The target is a DUF4357 domain-containing protein from Actinomycetes.

Target sequence: MEITLVIDDELVIDGLRRKEPLRVRVVVDVADQPSAPAQPVGPPKGPLAPLMARGDLQVGERLYWRRPRLGKTFIAVVLASGELEINGRRYQSPSDAASACAGGAANGWTAWRRERDGTPLNKLR

Starting minibinder sequence: DMELFRLLDRIFREVDDEYRVIAIEIEGNSISVEVLDEKGYTIEYEFPRYAYSYFRDPKFLKEISENPEEKLKEFLERFLNQ

Predicted starting complex, target first:
């Protein structure tokens, strides 16, 4: 079943894939200070730590969030601390990282995908 | 707006239990919603801002839970005719 709920000026929902031409709106987060620098004191901490321990994510691995409406793809890098780094800023969790990119509420477990295979983080949890 | 996020996430999961809201944004007179579908595709929706009152309406939520596809279709047609 491919009923896609699409609302724009001219589209109606049906069982087909969504149509690409959504209105593009640039959402630029104000360049805020990242959370205080984490000082890694050994193994990774936080919500990505179990994934890193199992080998599902590796230090330095890239995650991406493609946002066609904004004309952007955000890249986050997995740090040894278990944080995500985006443009030199560190975030304690995937959702913190996603919210910083979105300028609103976001779920990082569904937003971020592992670059090597496109797998959303929620499938690795 | 976490309240809106939770409401929309619930609405889409009534349509399909594997749907997940990724992100929402309110800008001007629009509510933009990014949804992960059951096949792993990202679907983008744009609602008029006044739709927020419908998403909060217990009657609307009850109608969606009882017959998600039909009621959601009727709801969207309402917006298309405005």
């Amino acid at each position: 079943m491919e009923i896609t709920l699409v609302i724009d000026d001219e589209l109606v929902i049906d069982g087909l894939r969504r149509k690409e031409p959504l209105r593009v709106r640039v959402v630029v987060d104000v360049a805020d200070q990242p959370s205080a620098p984490a000082q890694p004191v050994g193994p990774p901490k936080g919500p990505l730590a179990p994934l890193m321990a199992r080998g599902d994510l590796q230090v330095g691995e890239r995650l991406y969030w493609r946002r066609p409406r904004l004309g952007k793809t955000f890249i986050a890098v997995v740090l040894a601390s278990g944080e995500l780094e985006i443009n030199g800023r560190r975030y304690q969790s995937p959702s913190d990282a996603a919210s910083a990119c979105a300028g609103g509420a976001a779920n990082g477990w569904t937003a971020w995908r592992r670059e090597r295979d496109g797998t959303p983080l929620n499938k690795l949890r | 707006d976490m309240e809106l996020f939770r409401l929309l996430d619930r609405i889409f999961r009534e349509v399909d239990d594997e749907y997940r809201v990724i992100a929402i944004e309110i800008e001007g007179n629009s509510i933009s919603v990014e949804v992960l579908d059951e096949k792993g595709y990202t679907i983008e929706y744009e609602f008029p801002r006044y739709a927020y009152s419908y998403f909060r309406d217990p009657k609307f939520l009850k109608e969606i839970s009882e017959n998600p596809e039909e009621k959601l279709k009727e709801f969207l047609e309402r917006f298309l005719n405005q």

All structures and effects on binding described here were computed rather than measured, and reflect how a structure prediction model judged each interface.

## Mutant 1: L36F

Replacing L36, on the binder's second strand, with phenylalanine was predicted to be severely damaging. The leucine had rested against T110 in a target helix, but with phenylalanine the model could no longer place the binder reliably. The rigid, bulkier ring may not have fitted the space beside the threonine, though there was no trustworthy structure in which to check this. The starting design remained the incumbent.

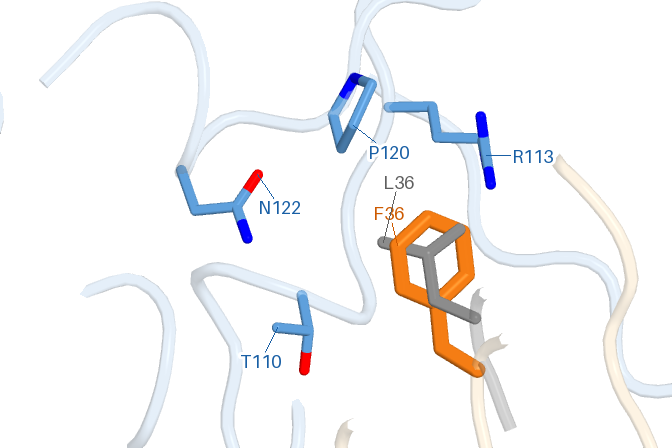
The L36F change near target T110, R113, P120 and N122, with the old side chain in gray, the new one in orange and target residues in blue. These views use one predicted model apiece and draw its polar contacts as dashes; some don't hold up in repeat predictions, and the text doesn't count them.

## Mutant 2: I22Y

With I22Y in its first strand, the design was much less likely to bind, by the model. I22 had done two jobs: its side chain nestled against target W65, T110 and A111, and its main chain hydrogen-bonded to that of target N107. The mutant yielded no dependable complex. Tyrosine was probably too long for this largely nonpolar patch, and pushing the strand away would also have endangered the backbone bond. Isoleucine stayed.

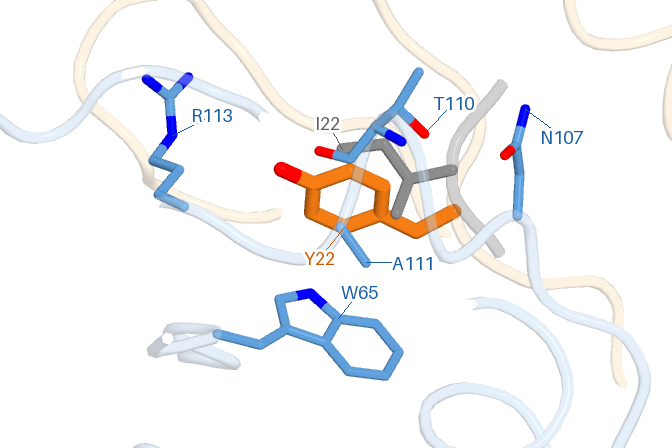
The I22Y change with target W65, N107, T110, A111 and R113.

## Mutant 3: E44V

E44V, in the binder's third strand, was expected to reduce affinity. The glutamate had lain against target R69, without a salt bridge, and the binding mode became uncertain once it was gone. A long acidic side chain is a natural neighbor for arginine, and valine presumably offered neither the reach nor the favorable charge. The change was dropped.

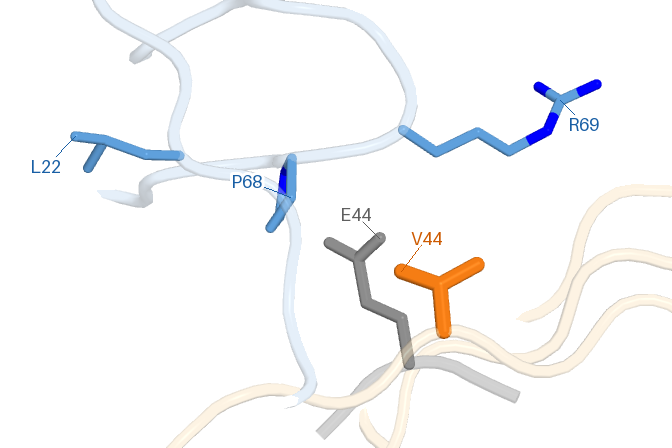
The E44V change alongside target L22, P68 and R69.

## Mutant 4: E46P

Farther along the same strand, E46P gave a mutant expected to be a far weaker binder. E46 had made no consistent contact with the target, yet the proline version could not be docked with any confidence. The likelier cause lay within the binder: proline lacks an amide hydrogen and restricts the backbone, so it may have distorted the sheet that presents the interface residues. The incumbent stood.

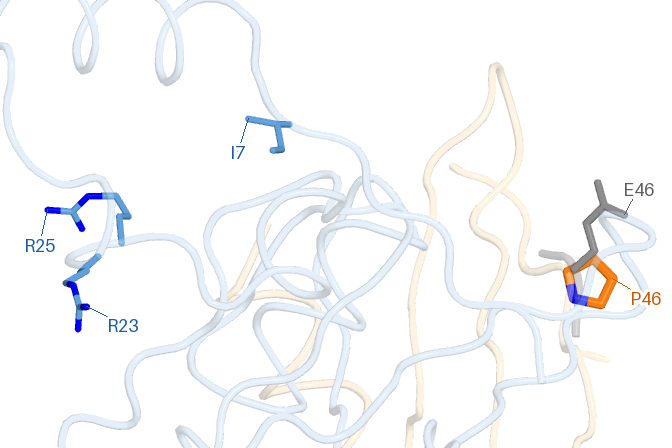
The E46P change, drawn with target I7, R23 and R25.

## Mutant 5: E69Y

E69Y, in the binder's fourth helix, was predicted to be tolerated, with no real gain or loss. The binder settled somewhat differently on the target, but neither glutamate nor tyrosine engaged it persistently. That would explain why exchanging a charge for an aromatic ring mattered so little. The change was not carried forward.

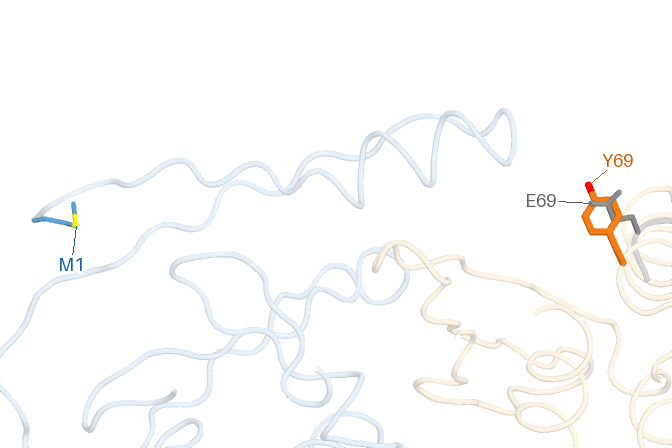
The binder's E69Y change and target M1.

## Mutant 6: V21M

Changing V21 to methionine in the binder's first strand was expected to enhance affinity greatly. Valine had only grazed target N107 and T110. In the mutant the binder shifted, the backbone of M21 hydrogen-bonded to T110, and binder E25 came to rest against target G103.

Because the new bond came from the main chain, the methionine side chain probably acted indirectly. Exchanging a beta-branched residue for a longer, flexible one may have altered the binder's own packing and let the strand meet the target more closely. This mutant became the incumbent.

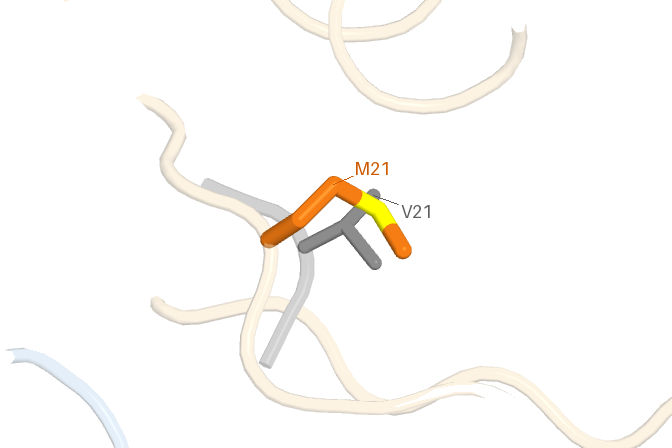
The V21M change, with no target residue near enough to be drawn.

## Mutant 7: F5E

F5E, in the binder's first helix, made the new incumbent far less likely to bind, by the model. The phenyl ring had covered A105 and A106 in a target loop, whereas the glutamate version found no convincing position on the target. Alanine methyl groups offer a carboxylate nothing in return for the water it must shed, so a charge was plausibly the trouble here. F5 was retained.

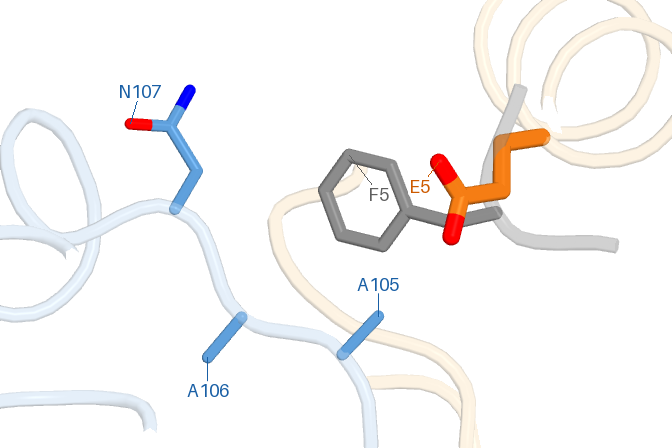
The F5E variant laid onto the earlier design's pose, with target A105, A106 and N107.

## Mutant 8: E27K

The charge reversal E27K, in the binder's first strand, was predicted to be strongly damaging. E27 had made only glancing contact with target R69, and the lysine found no lasting partner. The binder also moved, and its E25 lost contact with target G103. Charges act over a distance, so even a peripheral glutamate could have helped attract R69, where lysine would repel it. The mutant was set aside.

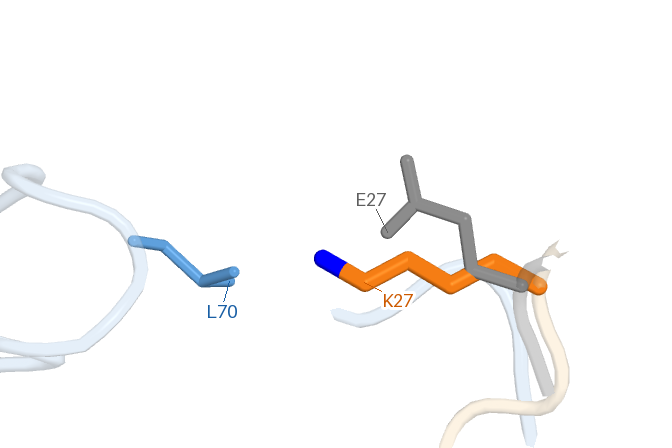
The E27K change near target L70, with the old binder laid onto the new pose.

## Mutant 9: Y41N

Y41N, in the binder's third strand, was expected to leave affinity about where it was. Both residues merely brushed target R113. As the binder repositioned, its E25 gained a hydrogen bond to the backbone of target G103, while its S32 lost one to target R69. These differences may have offset each other, and the aromatic ring itself appeared dispensable. The V21M design continued as the incumbent.

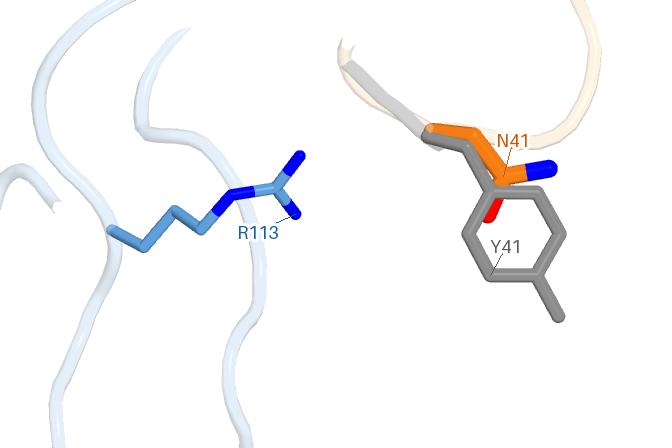
The Y41N change beside target R113.

## Mutant 10: S32Y

The mutant carrying S32Y in the second strand was expected to be a stronger binder. Serine had both touched target R69 and hydrogen-bonded to it. Tyrosine, in a shifted complex, lay against the same arginine without that bond. An aromatic ring offers a broad surface to arginine's aliphatic stem and flat guanidinium group, which may have been worth more than a small polar contact competing with water. S32Y joined V21M in the incumbent.

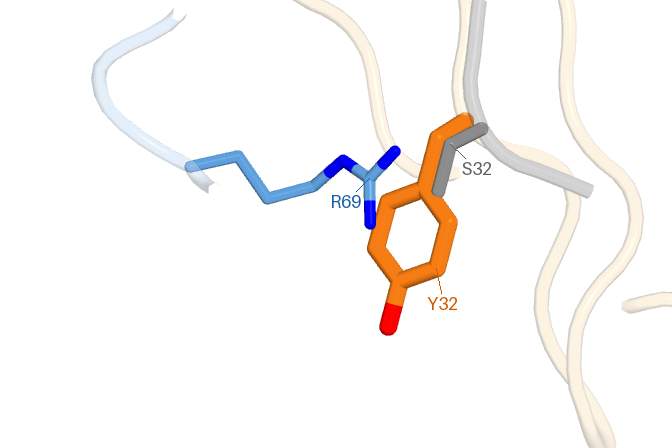
The S32Y change with target R69.

## Mutant 11: E34Y

Two residues along that strand, E34Y was expected to reduce affinity sharply. The glutamate had hydrogen-bonded to target W65 and formed a salt bridge with target R67. Tyrosine gave up both for a hydrogen bond to target R69. Binder E25 picked up a salt bridge to R67 but lost its contact with target G103, and the rearrangement evidently did not compensate. A carboxylate seemed especially suited to position 34, since it can accept a bond from an indole while pairing with an arginine. E34 was kept.

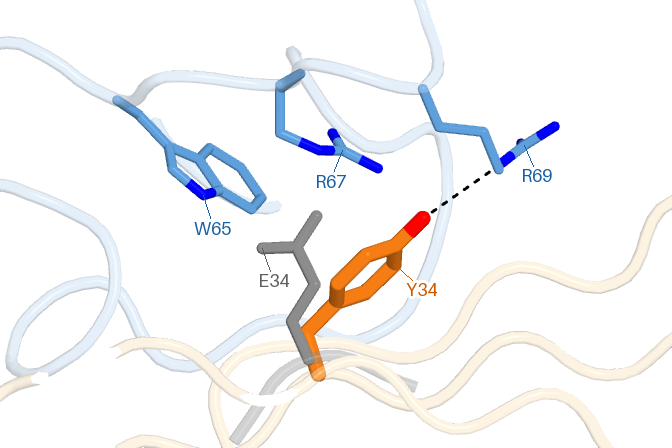
The E34Y change among target W65, R67 and R69.

## Mutant 12: Y41E

With Y41E in the third strand, the design was about as likely to bind as the incumbent, by the model. Glutamate might have paired with target R113, but like the tyrosine it made only marginal contact. Together with the asparagine result, this suggested that binder position 41 lay too far toward the rim for its chemistry to count for much. The change was not adopted.

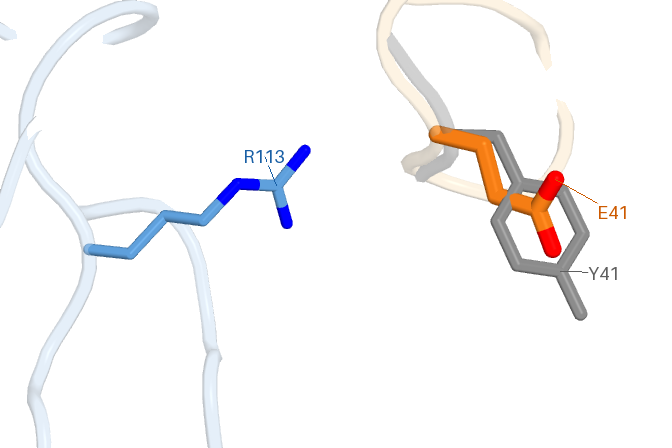
The Y41E change next to target R113.

## Mutant 13: F5M

Methionine in place of F5, in the binder's first helix, was predicted to be neutral for binding. It preserved the ring's contacts with target A105 and A106 and also reached N107. Set beside F5E, this implied that the position needed a sizable hydrophobic group, though not necessarily an aromatic one. The added contact brought no clear advantage, and the incumbent kept phenylalanine.

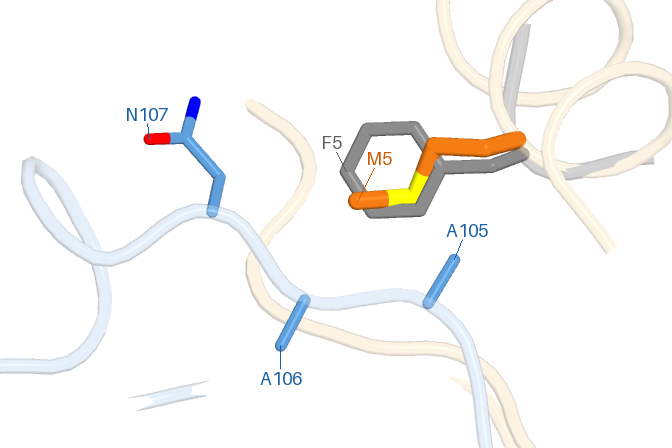
The F5M change with target A105, A106 and N107.

## Mutant 14: I24A

Trimming I24 to alanine in the binder's first strand was predicted to be advantageous. Isoleucine had both leaned on target A105 and shared a main-chain hydrogen bond with it. Alanine lost the packing but held the bond, and the neighboring binder residue E25 gained a salt bridge to target R67. Removing bulk may have let this stretch of strand settle so that E25 could reach the arginine. I24A was carried forward with V21M and S32Y.

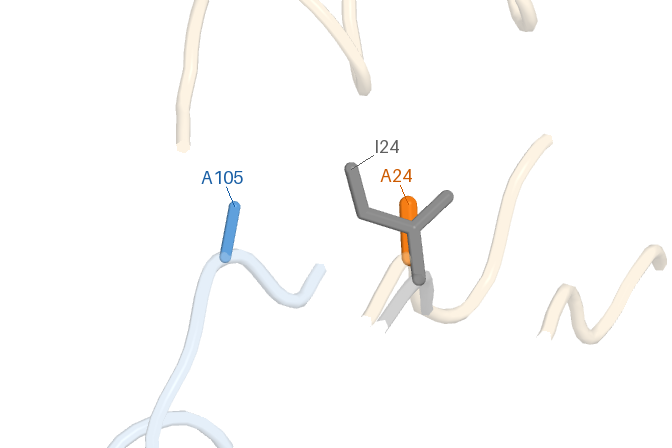
The I24A change beside target A105.

## Mutant 15: D1Y

D1Y, at the binder's N terminus, gave what was expected to be a weaker binder. The aspartate had scarcely reached target A105, whereas tyrosine lay across target G103 and G104. The mutant thus touched more of the target loop, and the contacts did not explain why it fared worse. Aspartate was retained.

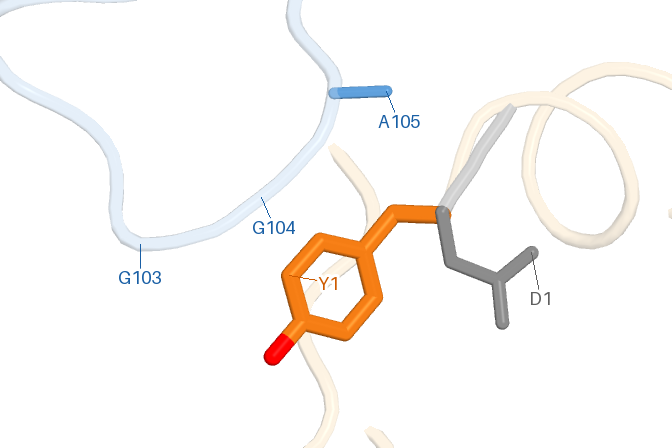
The D1Y change near target G103, G104 and A105.

## Mutant 16: L36I

The L36I change in the second strand left the design less likely to bind, by the model. Both isomers sat against target T110 and P120, so no lost partner accounted for the difference. Given the phenylalanine result, the site was probably sensitive to shape, with leucine fitting better than either a ring or a side chain branched next to the backbone. L36 stayed.

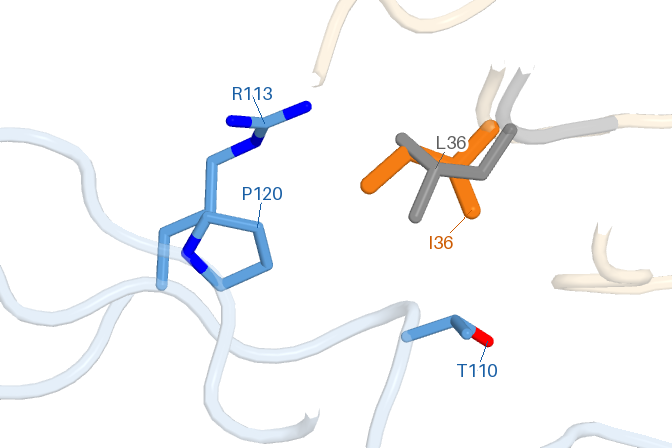
The L36I change with target T110, R113 and P120, the old binder laid onto the new pose.

## What the predictions favored

The best design of the series combined V21M, I24A and S32Y. Its interface was modelled with confidence, and it was expected to be a much stronger binder than the starting design.

Final sequence: DMELFRLLDRIFREVDDEYRMIAAEIEGNSIYVEVLDEKGYTIEYEFPRYAYSYFRDPKFLKEISENPEEKLKEFLERFLNQ

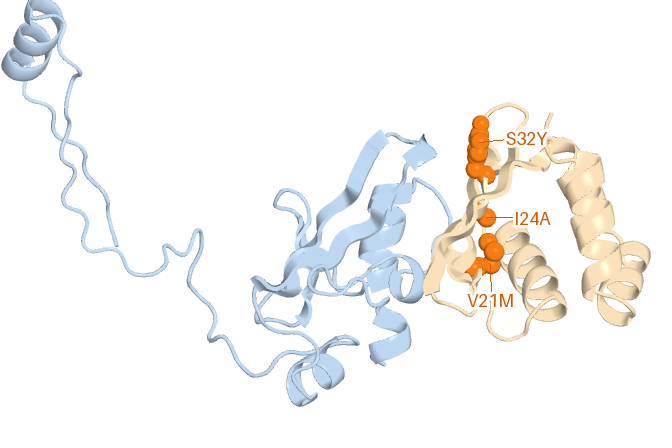
The whole final complex, with the target in pale blue, the binder in pale orange and side chains that differ from the start as orange spheres.

The predictions favored a binder whose first strand ran closely along the target, with backbone hydrogen bonds from binder M21, I22 and A24 to target T110, N107 and A105, respectively. Methionine was preferred to valine at 21 and alanine to isoleucine at 24, apparently for how they seated the strand. Nonpolar packing surrounded these bonds: isoleucine at 22 against target W65, T110 and A111, leucine at 36 against target T110 and P120, and phenylalanine or methionine at 5 over target A105 and A106.

The target's arginines called for acidic and aromatic partners. In the final model, binder E34 linked target W65 and R67, binder E25 paired with R67 and R69, and binder E27 paired with R69, against which binder Y32 also rested. Glutamate was preferred to valine at binder position 44 as well. Target R113 was held by hydrogen bonds from binder T42 and the G40 backbone, while binder positions 41 and 69 were indifferent to the changes tried.

The predictions argued against tyrosine at binder positions 1, 22 and 34, phenylalanine or isoleucine at 36, and proline at 46 in the third strand. They also favored keeping negative charge off the target's alanine patch and positive charge away from its R69.